# A nanobody against a Thermoactinomyces pleckstrin homology domain

The starting design is a 115-residue nanobody that sits against a helix and neighbouring loops of a bacterial pleckstrin homology domain-containing protein from Thermoactinomyces. Structures and binding changes alike are computed here, not measured. Numbering runs sequentially along each chain, without an antibody scheme.

Target: MMNEGEDAGKMEKNRVENSAKHWEQIQKWLYEGEETIYTYGLLLDMVVLTTRRIVLIDRTLFGREKGILSIPYSRIDSIGLYVKGFWNRAHVLEIRTKGKTYELEFKRGTDCQGVYRWLSCLICE

Starting design: EVQLVESGGGLVQTGDSLRLSCAASGSISSSSIMAWFRQAPGKQRELVARVSSKGNAKYADFAKVRFTISRDTAKQTVYLQMSSLRPEDTAVYYCAVIQRGSIYWGQGTQVTVSS

In silico complex, binder last:
Amino acid sequence: MMNEGEDAGKMEKNRVENSAKHWEQIQKWLYEGEETIYTYGLLLDMVVLTTRRIVLIDRTLFGREKGILSIPYSRIDSIGLYVKGFWNRAHVLEIRTKGKTYELEFKRGTDCQGVYRWLSCLICE
Amino acid sequence: EVQLVESGGGLVQTGDSLRLSCAASGSISSSSIMAWFRQAPGKQRELVARVSSKGNAKYADFAKVRFTISRDTAKQTVYLQMSSLRPEDTAVYYCAVIQRGSIYWGQGTQVTVSS
């Protein structure tokens, strides 16, 4: 069931958490012993948190070419969680690396504090 | 090859509890993850909970409070204890084993929660 007050036509409807499709898609990219923790479907892309790295898959992060990018937790300089947009309607996880800063927008209802705490544990290890 | 057999599904009332079981036959890696996914009518199949071979559990947000996943490594069996069931929990529940770059799926067991 969708959250109270949400409608099937809402823009965030195209963003999904932990779908079987995404869990199947990521497995072939993981090495032995690496575990999927969380998958999140962005507008055109997929974001995966594993036990070792953040994996960004497909489209617009690399222009029109399909691609995959891995960011080892040890290469993350900082993370931030904030709200943006009018009336603070979007939660954004910011990931800063030496060469580039990435912003990951989460749909309303996602446990952003939990994701932040989990990621904090992994990068501080 | 891994085969998975789910059991414990059925028709229950809102507020009831239900325990799902899934036994795996065949060889399971010491690094395997066992999991439950579900697919409600008209929706994509999605993770409910997963547990590593060492017993570390992770839950989808909707399941954190009301569901408990556990694993008996000796029996190669994973369980899902569901409490305070609601009509929105109505779905086919699928057992899964994740190992060696693949996900192996069971046939699914129907859980229907009536008001």
């Amino acid at each position: 069931m969708m959250n109270e007050g949400e409608d099937a036509g809402k823009m965030e409807k195209n963003r999904v958490e932990n779908s079987a499709k995404h869990w199947e898609q990521i497995q072939k990219w993981l090495y032995e012993g690496e575990e999927t923790i969380y998958t999140y479907g962005l507008l055109l892309d997929m974001v995966v948190l594993t036990t070792r790295r953040i994996v960004l898959i497909d489209r617009t992060l690399f222009g029109r070419e399909k691609g995959i990018l891995s960011i080892p937790y040890s290469r993350i300089d900082s993370i931030g969680l904030y709200v943006k947009g009018f009336w603070n309607r979007a939660h954004v996880l910011e990931i800063r690396t030496k060469g580039k800063t990435y912003e990951l927008e989460f749909k309303r209802g996602t446990d952003c504090q939990g994701v932040y705490r989990w990621l904090s544990c992994l990068i501080c290890e | 090859e891994v085969q998975l057999v789910e059991s414990g599904g059925g028709l229950v009332q809102t507020g009831d509890s239900l325990r799902l079981s899934c036994a795996a036959s065949g060889s399971i890696s010491s690094s395997s993850i066992m999991a439950w996914f579900r697919q409600a009518p008209g929706k994509q199949r999605e993770l409910v909970a997963r547990v590593s071979s060492k017993g570390n559990a992770k839950y989808a947000d909707f399941a954190k409070v009301r569901f408990t996943i556990s694993r008996d490594t000796a029996k190669q069996t994973v369980y899902l204890q569901m409490s305070s069931l609601r009509p929105e929990d109505t779905a086919v529940y699928y057992c899964a084993v994740i190992q060696r770059g693949s996900i192996y799926w069971g046939q699914g067991t129907q859980v229907t929660v009536s008001s």

The binder's framework residues Phe37, Arg45, Leu47 and Trp105 cover the target's Asn18, Ala20, Trp23 and Glu24, with Arg45 and Leu47 forming backbone-to-backbone hydrogen bonds. In CDR3, Ile98 and Ile103 lie against the target helix at Trp23 and Gln27. Ile33 in CDR1 and Arg50 in CDR2 meet the target's Glu35. This design is the current lead as the steps begin.

## The loops facing Glu35 and Gln27

The binder's Ile33 rests on the target's Glu35, and Ile98 on Trp23 and Gln27. If we swap in I33R and I98R, is the binder predicted to hold on any differently?

Yes, its modelled hold is far weaker, and no reliable pose emerges. Arginine might seem a natural partner for glutamate, but two long, charged side chains probably fit poorly where compact isoleucines sat.

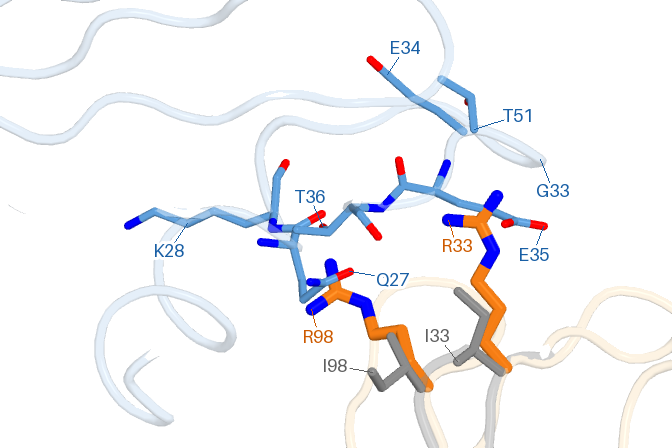
I98R and I33R, overlaid on the earlier pose near Gln27 and Glu35, with old side chains gray, new ones orange and target residues blue. The close-ups each come from a single predicted structure, whose polar contacts are dashed; only those that persist from model to model count as bonds in the text.

True or false: I33K, at the contact with the target's Glu35, and G101E, at a glycine grazing Gln27 and Lys28, together weaken predicted binding.

True, it weakens, and the binder's placement becomes uncertain. Both new charges could find opposite charges nearby, but that may not repay the cost of taking them out of water.

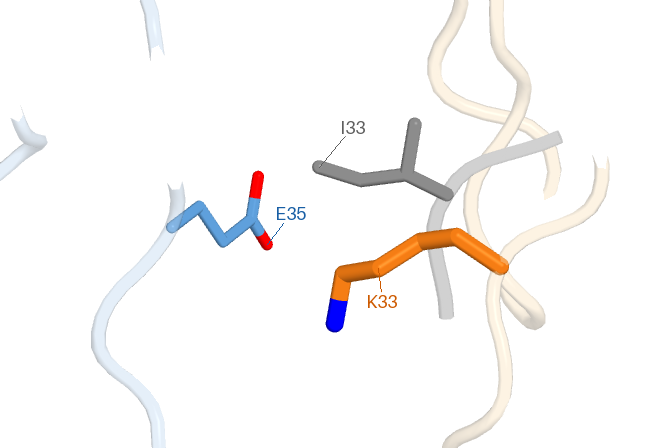
I33K beside the target's Glu35.

The binder's Lys54, Ala57, Lys58 and Arg100 have no lasting contact with the target. Does combining K54S, A57T, K58G and R100P improve predicted binding?

No, it makes it much worse, with no dependable pose. Lost contacts cannot explain this. Glycine loosens a backbone and proline constrains it, so altered loop shapes are one possibility.

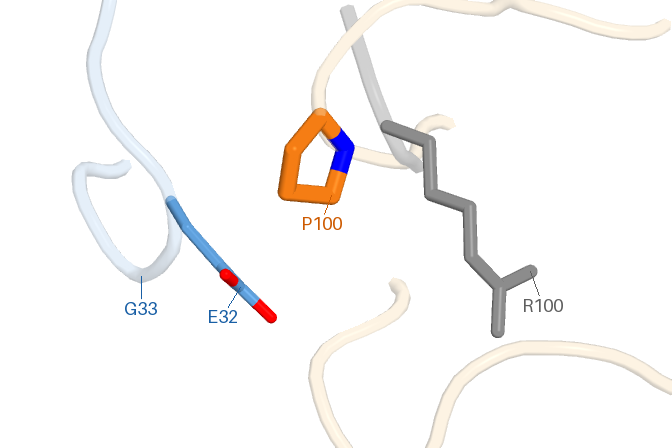
R100P, overlaid on the earlier pose near the target's Glu32 and Gly33.

The binder's Arg50 forms a salt bridge with Glu35 and a hydrogen bond to the Thr36 backbone. Ile33 leans on Glu35, Ser52 brushes it, and Ile98 covers Trp23 and Gln27. Judge I33T, R50K, S52Q and I98F together: does predicted binding drop?

Yes, steeply, and the complex is no longer well defined. Lysine keeps the charge but lacks arginine's broad hydrogen-bonding group, which may matter, though any of the four mutations could contribute.

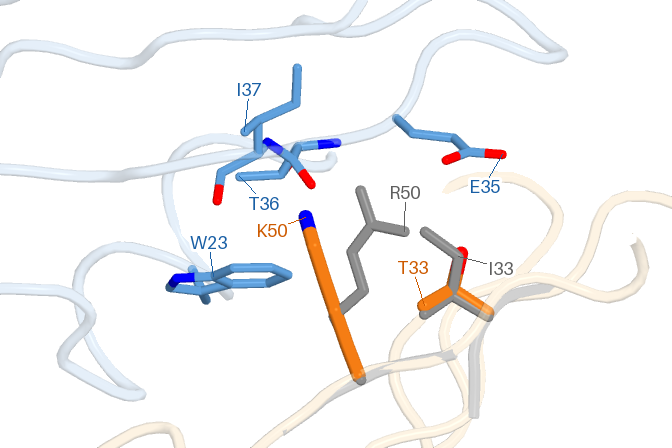
R50K and I33T, overlaid on the earlier pose near the target's Trp23, Glu35 and Thr36.

In short, what is the expected effect of I33L and I98D, which replace the isoleucines touching the target's Glu35 and its Trp23 and Gln27, respectively?

They are expected to diminish binding greatly, and no convincing pose appears. Aspartate would put a charge against an aromatic surface, a plausible penalty, although leucine's different branching may also count.

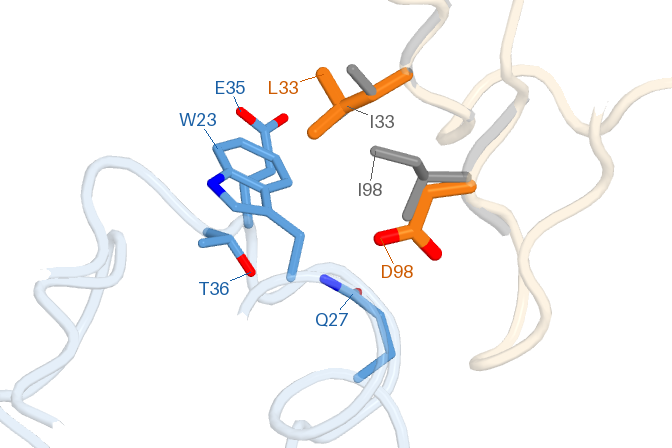
I98D and I33L, overlaid on the earlier pose near the target's Trp23, Gln27 and Glu35.

## CDR3 along the helix, and position 52

The binder's Ile98 and Ile103 both contact Trp23 and Gln27, and Ile103 also reaches Glu24. With I98W and I103N swapped in, does the modelled hold change?

Yes, it loosens sharply, leaving the pose unresolved. Tryptophan may be too bulky here, while asparagine offers the target's Trp23 little nonpolar surface.

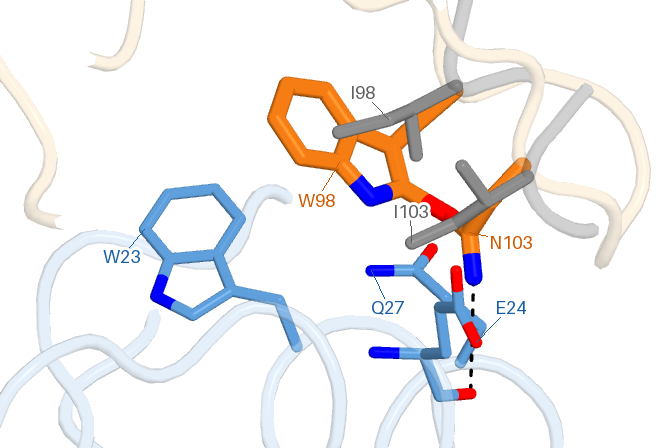
I103N and I98W beside the target's Trp23, Glu24 and Gln27.

True or false: S52G and G101N weaken predicted binding, where the binder's Ser52 only skims Glu35 and Gly101 only skims Gln27 and Lys28.

True, and by a wide margin, with no settled pose. Such faint contacts do not account for it; moving a glycine from one loop to another might disturb both.

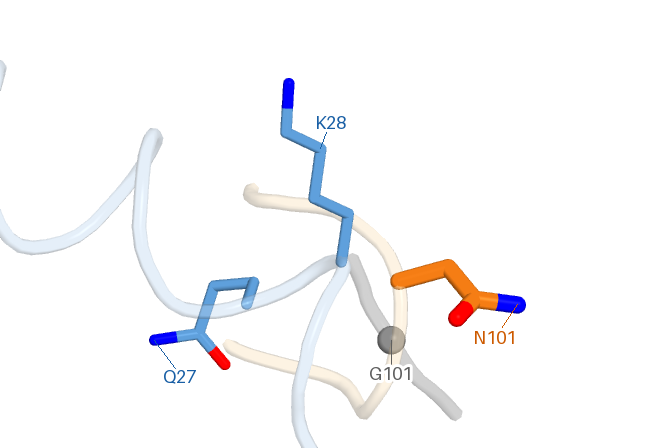
G101N beside the target's Gln27 and Lys28.

The binder's Ile103 lies on Trp23, Glu24 and Gln27, while Ser52 grazes Glu35, Gly101 grazes Gln27 and Lys28, and Ser102 grazes Gln27. Do S52Y, G101N, S102G and I103A improve predicted binding?

No, it becomes far worse, and the binder finds no clear position. Alanine probably leaves a gap against the helix, though its share cannot be separated from the others.

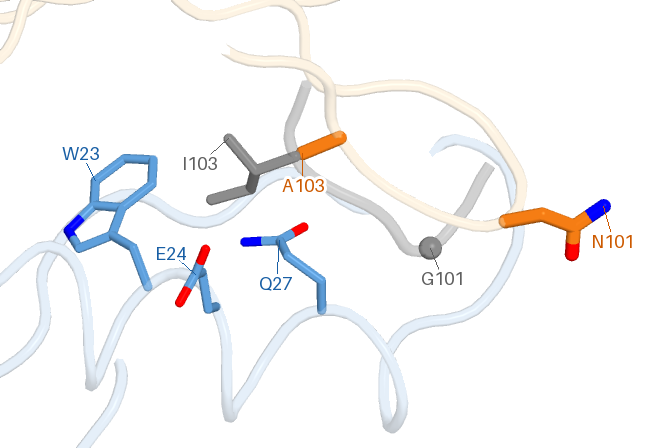
I103A and G101N, overlaid on the earlier pose near the target's Trp23, Glu24 and Gln27.

Judge S52N, at the light contact with the target's Glu35, together with I103R, which replaces the isoleucine on Trp23, Glu24 and Gln27: does predicted binding drop?

Yes, heavily, and no trustworthy pose remains. Arginine could in principle pair with Glu24, but its charged tip may suit the neighbouring Trp23 surface less well than isoleucine does.

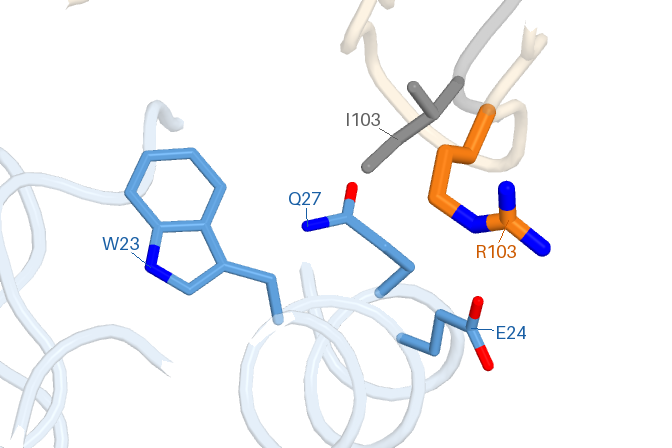
I103R beside the target's Trp23, Glu24 and Gln27.

What should we expect from S52T and G101A, where the original residues just reach the target's Glu35 and its Gln27 and Lys28, respectively?

Binding is expected to diminish greatly, and the pose is again uncertain. Each mutation adds only a methyl group, and the contacts offer no explanation for so large an effect.

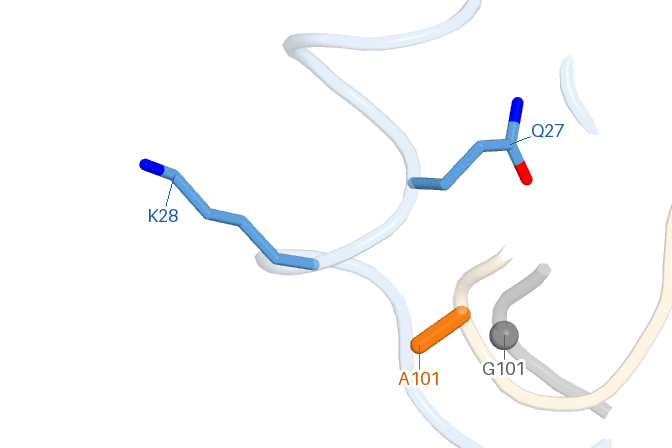
G101A beside the target's Gln27 and Lys28.

## CDR1 and CDR2 around the target's loop and strand

Neither Ser31 nor Lys58 of the binder touches the target consistently. If we swap in S31H and K58R, is the predicted hold any different?

Yes, it is far stronger, and this variant becomes the current lead. His31 settles against the target's Glu32 and Gly33, and Arg58 against Ile37 in a strand. Both have flat groups that can lie along a surface, so they probably widen the interface while sparing its centre. Neither is tested alone.

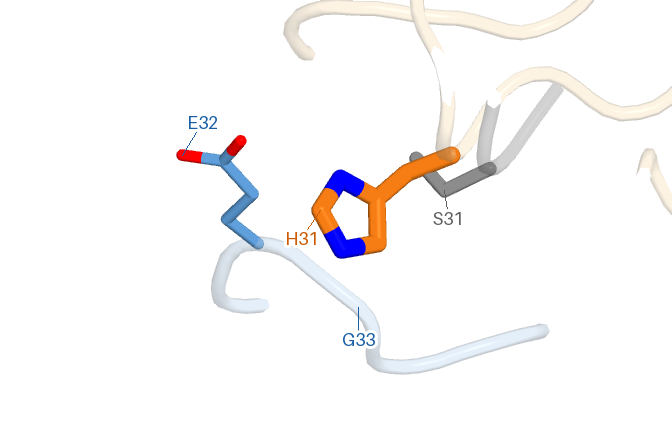
S31H beside the target's Glu32 and Gly33.

In the current lead, Ile33 contacts Glu35, Arg50 bonds to Glu35 and Thr36, Tyr59 brushes Trp118, and Ile98 covers Trp23 and Gln27. True or false: I33V, R50V, Y59Q and I98P weaken predicted binding.

True, it becomes far weaker, with no credible pose. Valine cannot reproduce Arg50's salt bridge or side-chain hydrogen bond, and proline may distort CDR3. Either could be enough.

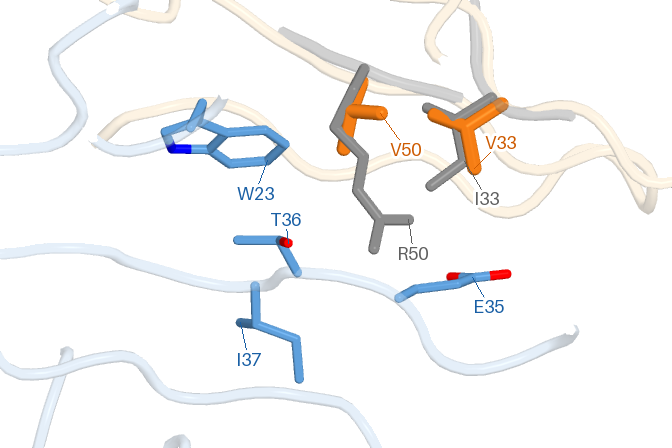
R50V and I33V, overlaid on the earlier pose near the target's Trp23, Glu35 and Thr36.

## Where the three loops meet the target

The binder's Ser52 grazes Glu35, and Gly101 grazes Gln27 and Lys28. Ile98 and Ile103 share Trp23 and Gln27, with Ile103 also on Glu24. Do S52N, I98T, G101Q and I103M improve predicted binding?

Yes, and all four pass into the current lead. Asn52 hydrogen-bonds to Glu35, and Gln101 to the target's Leu30 backbone. Met103 contacts Trp23 and Glu24, Thr98 keeps only Gln27, and Arg50 now leans on Trp23. The new hydrogen bonds plausibly outweigh the packing surrendered. S52N also appeared in a losing step alongside I103R, so its company seems to matter.

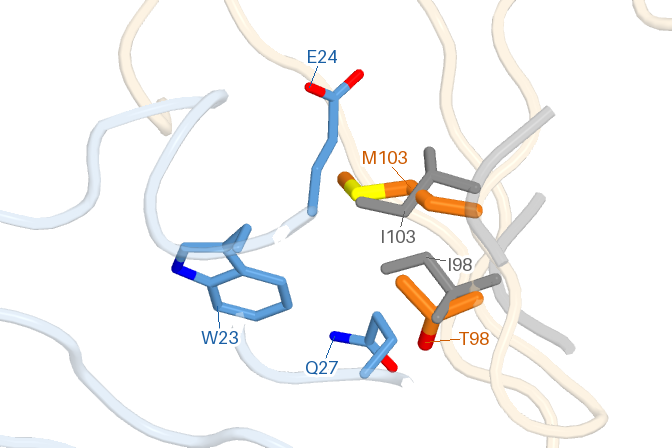
I103M and I98T beside the target's Trp23, Glu24 and Gln27.

Now Asn52 bonds to Glu35, Thr98 rests on Gln27, Gln101 bonds to the Leu30 backbone, and Tyr59 has no steady partner. Judge N52Y, Y59L, T98V and Q101T: does predicted binding drop?

Yes, it drops. Val98 reaches Trp23 as well as Gln27, but Thr101 only brushes Gln27 and Leu59 stays out of contact. Tyr52 lies on Glu35 and bonds to the Thr36 backbone, while Arg50 loses its bonds to both and turns to the Ile37 backbone. Arg58 moves from Ile37 to Trp118. The bulky tyrosine may displace Arg50, compounding the loss of Gln101's bond.

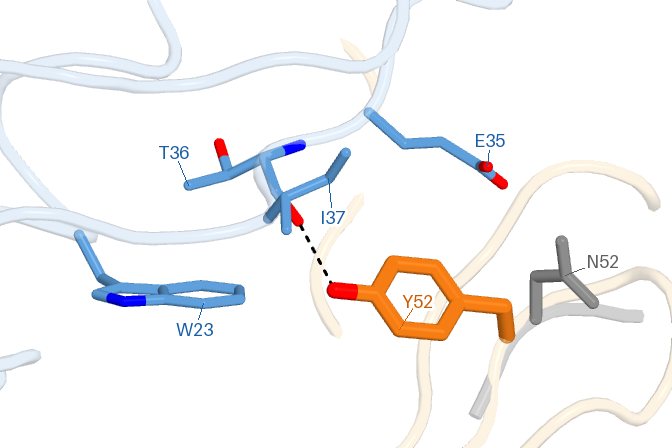
N52Y beside the target's Glu35, Thr36 and Ile37.

The current lead has Ile33 on Glu35, Arg58 on Ile37, Thr98 on Gln27, and Tyr59 without a regular contact. What is the expected effect of I33R, R58N, Y59W and T98S?

They are expected to diminish binding greatly. Arg33 skims Trp23, Gln27 and Glu34 through Thr36 without forming a salt bridge. Asn58 only grazes Trp118, Ser98 only grazes Gln27, and Trp59 finds no partner. Met103 gains Gln27, but that apparently cannot offset several close contacts turning loose.

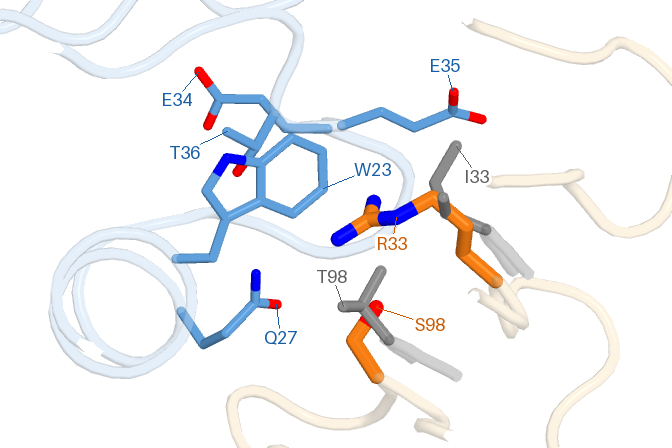
I33R and T98S near the target's Trp23, Gln27 and Glu35.

The binder's Ile33 still rests on Glu35, and Thr98 on Gln27. If we swap in I33V and T98I, does the predicted hold change?

Yes, it improves, and this pair joins the current lead. Val33 keeps the Glu35 contact and Ile98 recovers Trp23. Further away, Arg58 forms a salt bridge with the target's Glu125. Asp61 leaves the like-charged Asp111 and pairs with the target's Arg117, although the binder's Lys64 loses its bridge to Asp111. Restored nonpolar packing and a small shift in seating probably both help. Valine's acceptance here suggests that the earlier loss involving I33V came from its companions.

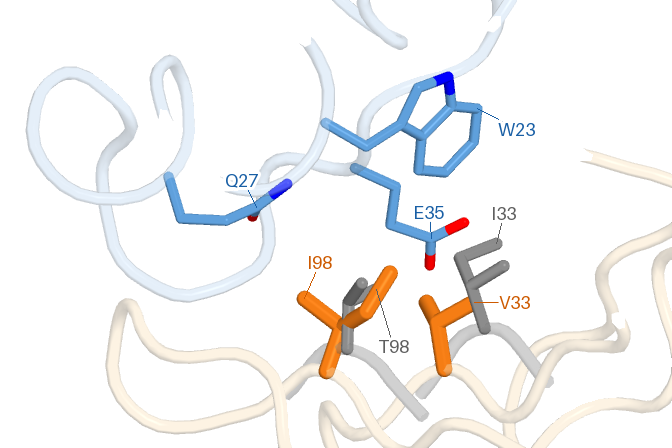
T98I and I33V beside the target's Trp23, Gln27 and Glu35.

Ile98 now covers the target's Trp23 and Gln27, and Met103 covers Trp23 and Glu24. True or false: I98Y and M103L weaken predicted binding.

True, it becomes much weaker, and the pose cannot be placed reliably. Every variant with an aromatic residue at 98 fares badly, suggesting limited room, though each carries other mutations too.

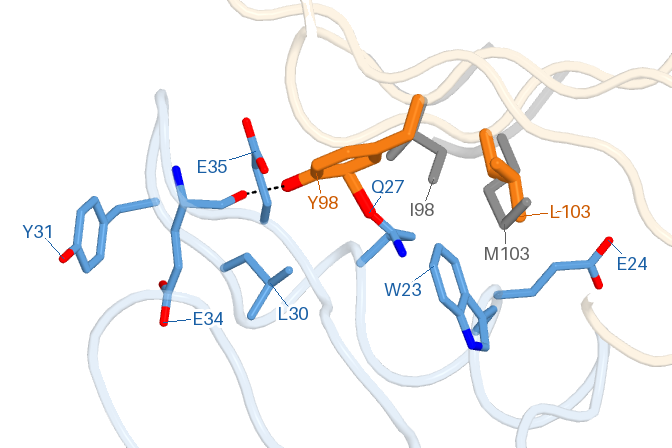
I98Y and M103L near the target's Trp23, Glu24 and Gln27.

## The whole interface

The best design overall comes from the I33V and T98I step. It differs from the start by S31H, I33V, S52N, K58R, G101Q and I103M, and is predicted to bind far better, with a confidently modelled interface.

Final design: EVQLVESGGGLVQTGDSLRLSCAASGSISSHSVMAWFRQAPGKQRELVARVNSKGNARYADFAKVRFTISRDTAKQTVYLQMSSLRPEDTAVYYCAVIQRQSMYWGQGTQVTVSS

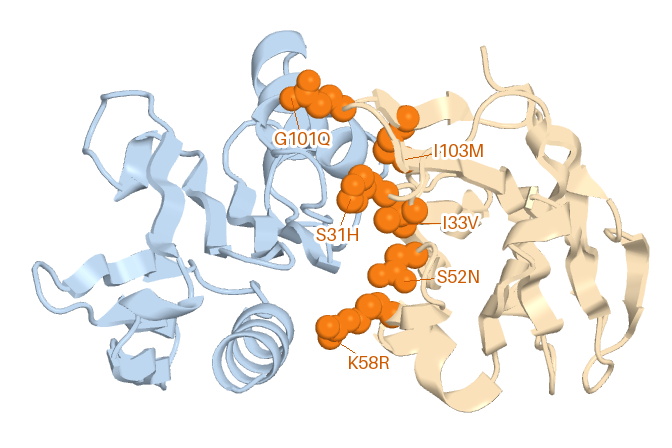
The final complex, with the target pale blue, the binder pale orange and side chains that differ from the start as orange spheres.

The predictions favor covering the target's Trp23 and its helix with moderately sized nonpolar side chains: isoleucine at binder position 98 and methionine or isoleucine at 103. These sit beside the framework's Phe37, Arg45, Leu47 and Trp105, which are never varied.

At the target's Glu35, they favor Arg50 for the salt bridge, Asn52 for a hydrogen bond, and a compact valine or isoleucine at 33. Around the edges, they favor His31 against Glu32 and Gly33, Gln101 reaching the Lys28 and Leu30 backbone, and Arg58 spanning Ile37, Trp118 and Glu125.

The predictions disfavor replacing Arg50, placing a positive charge at 33, putting charged or aromatic residues at 98, and making 103 small or polar. Because every step combines mutations, these preferences are inferences from patterns, and none is proof about a single residue.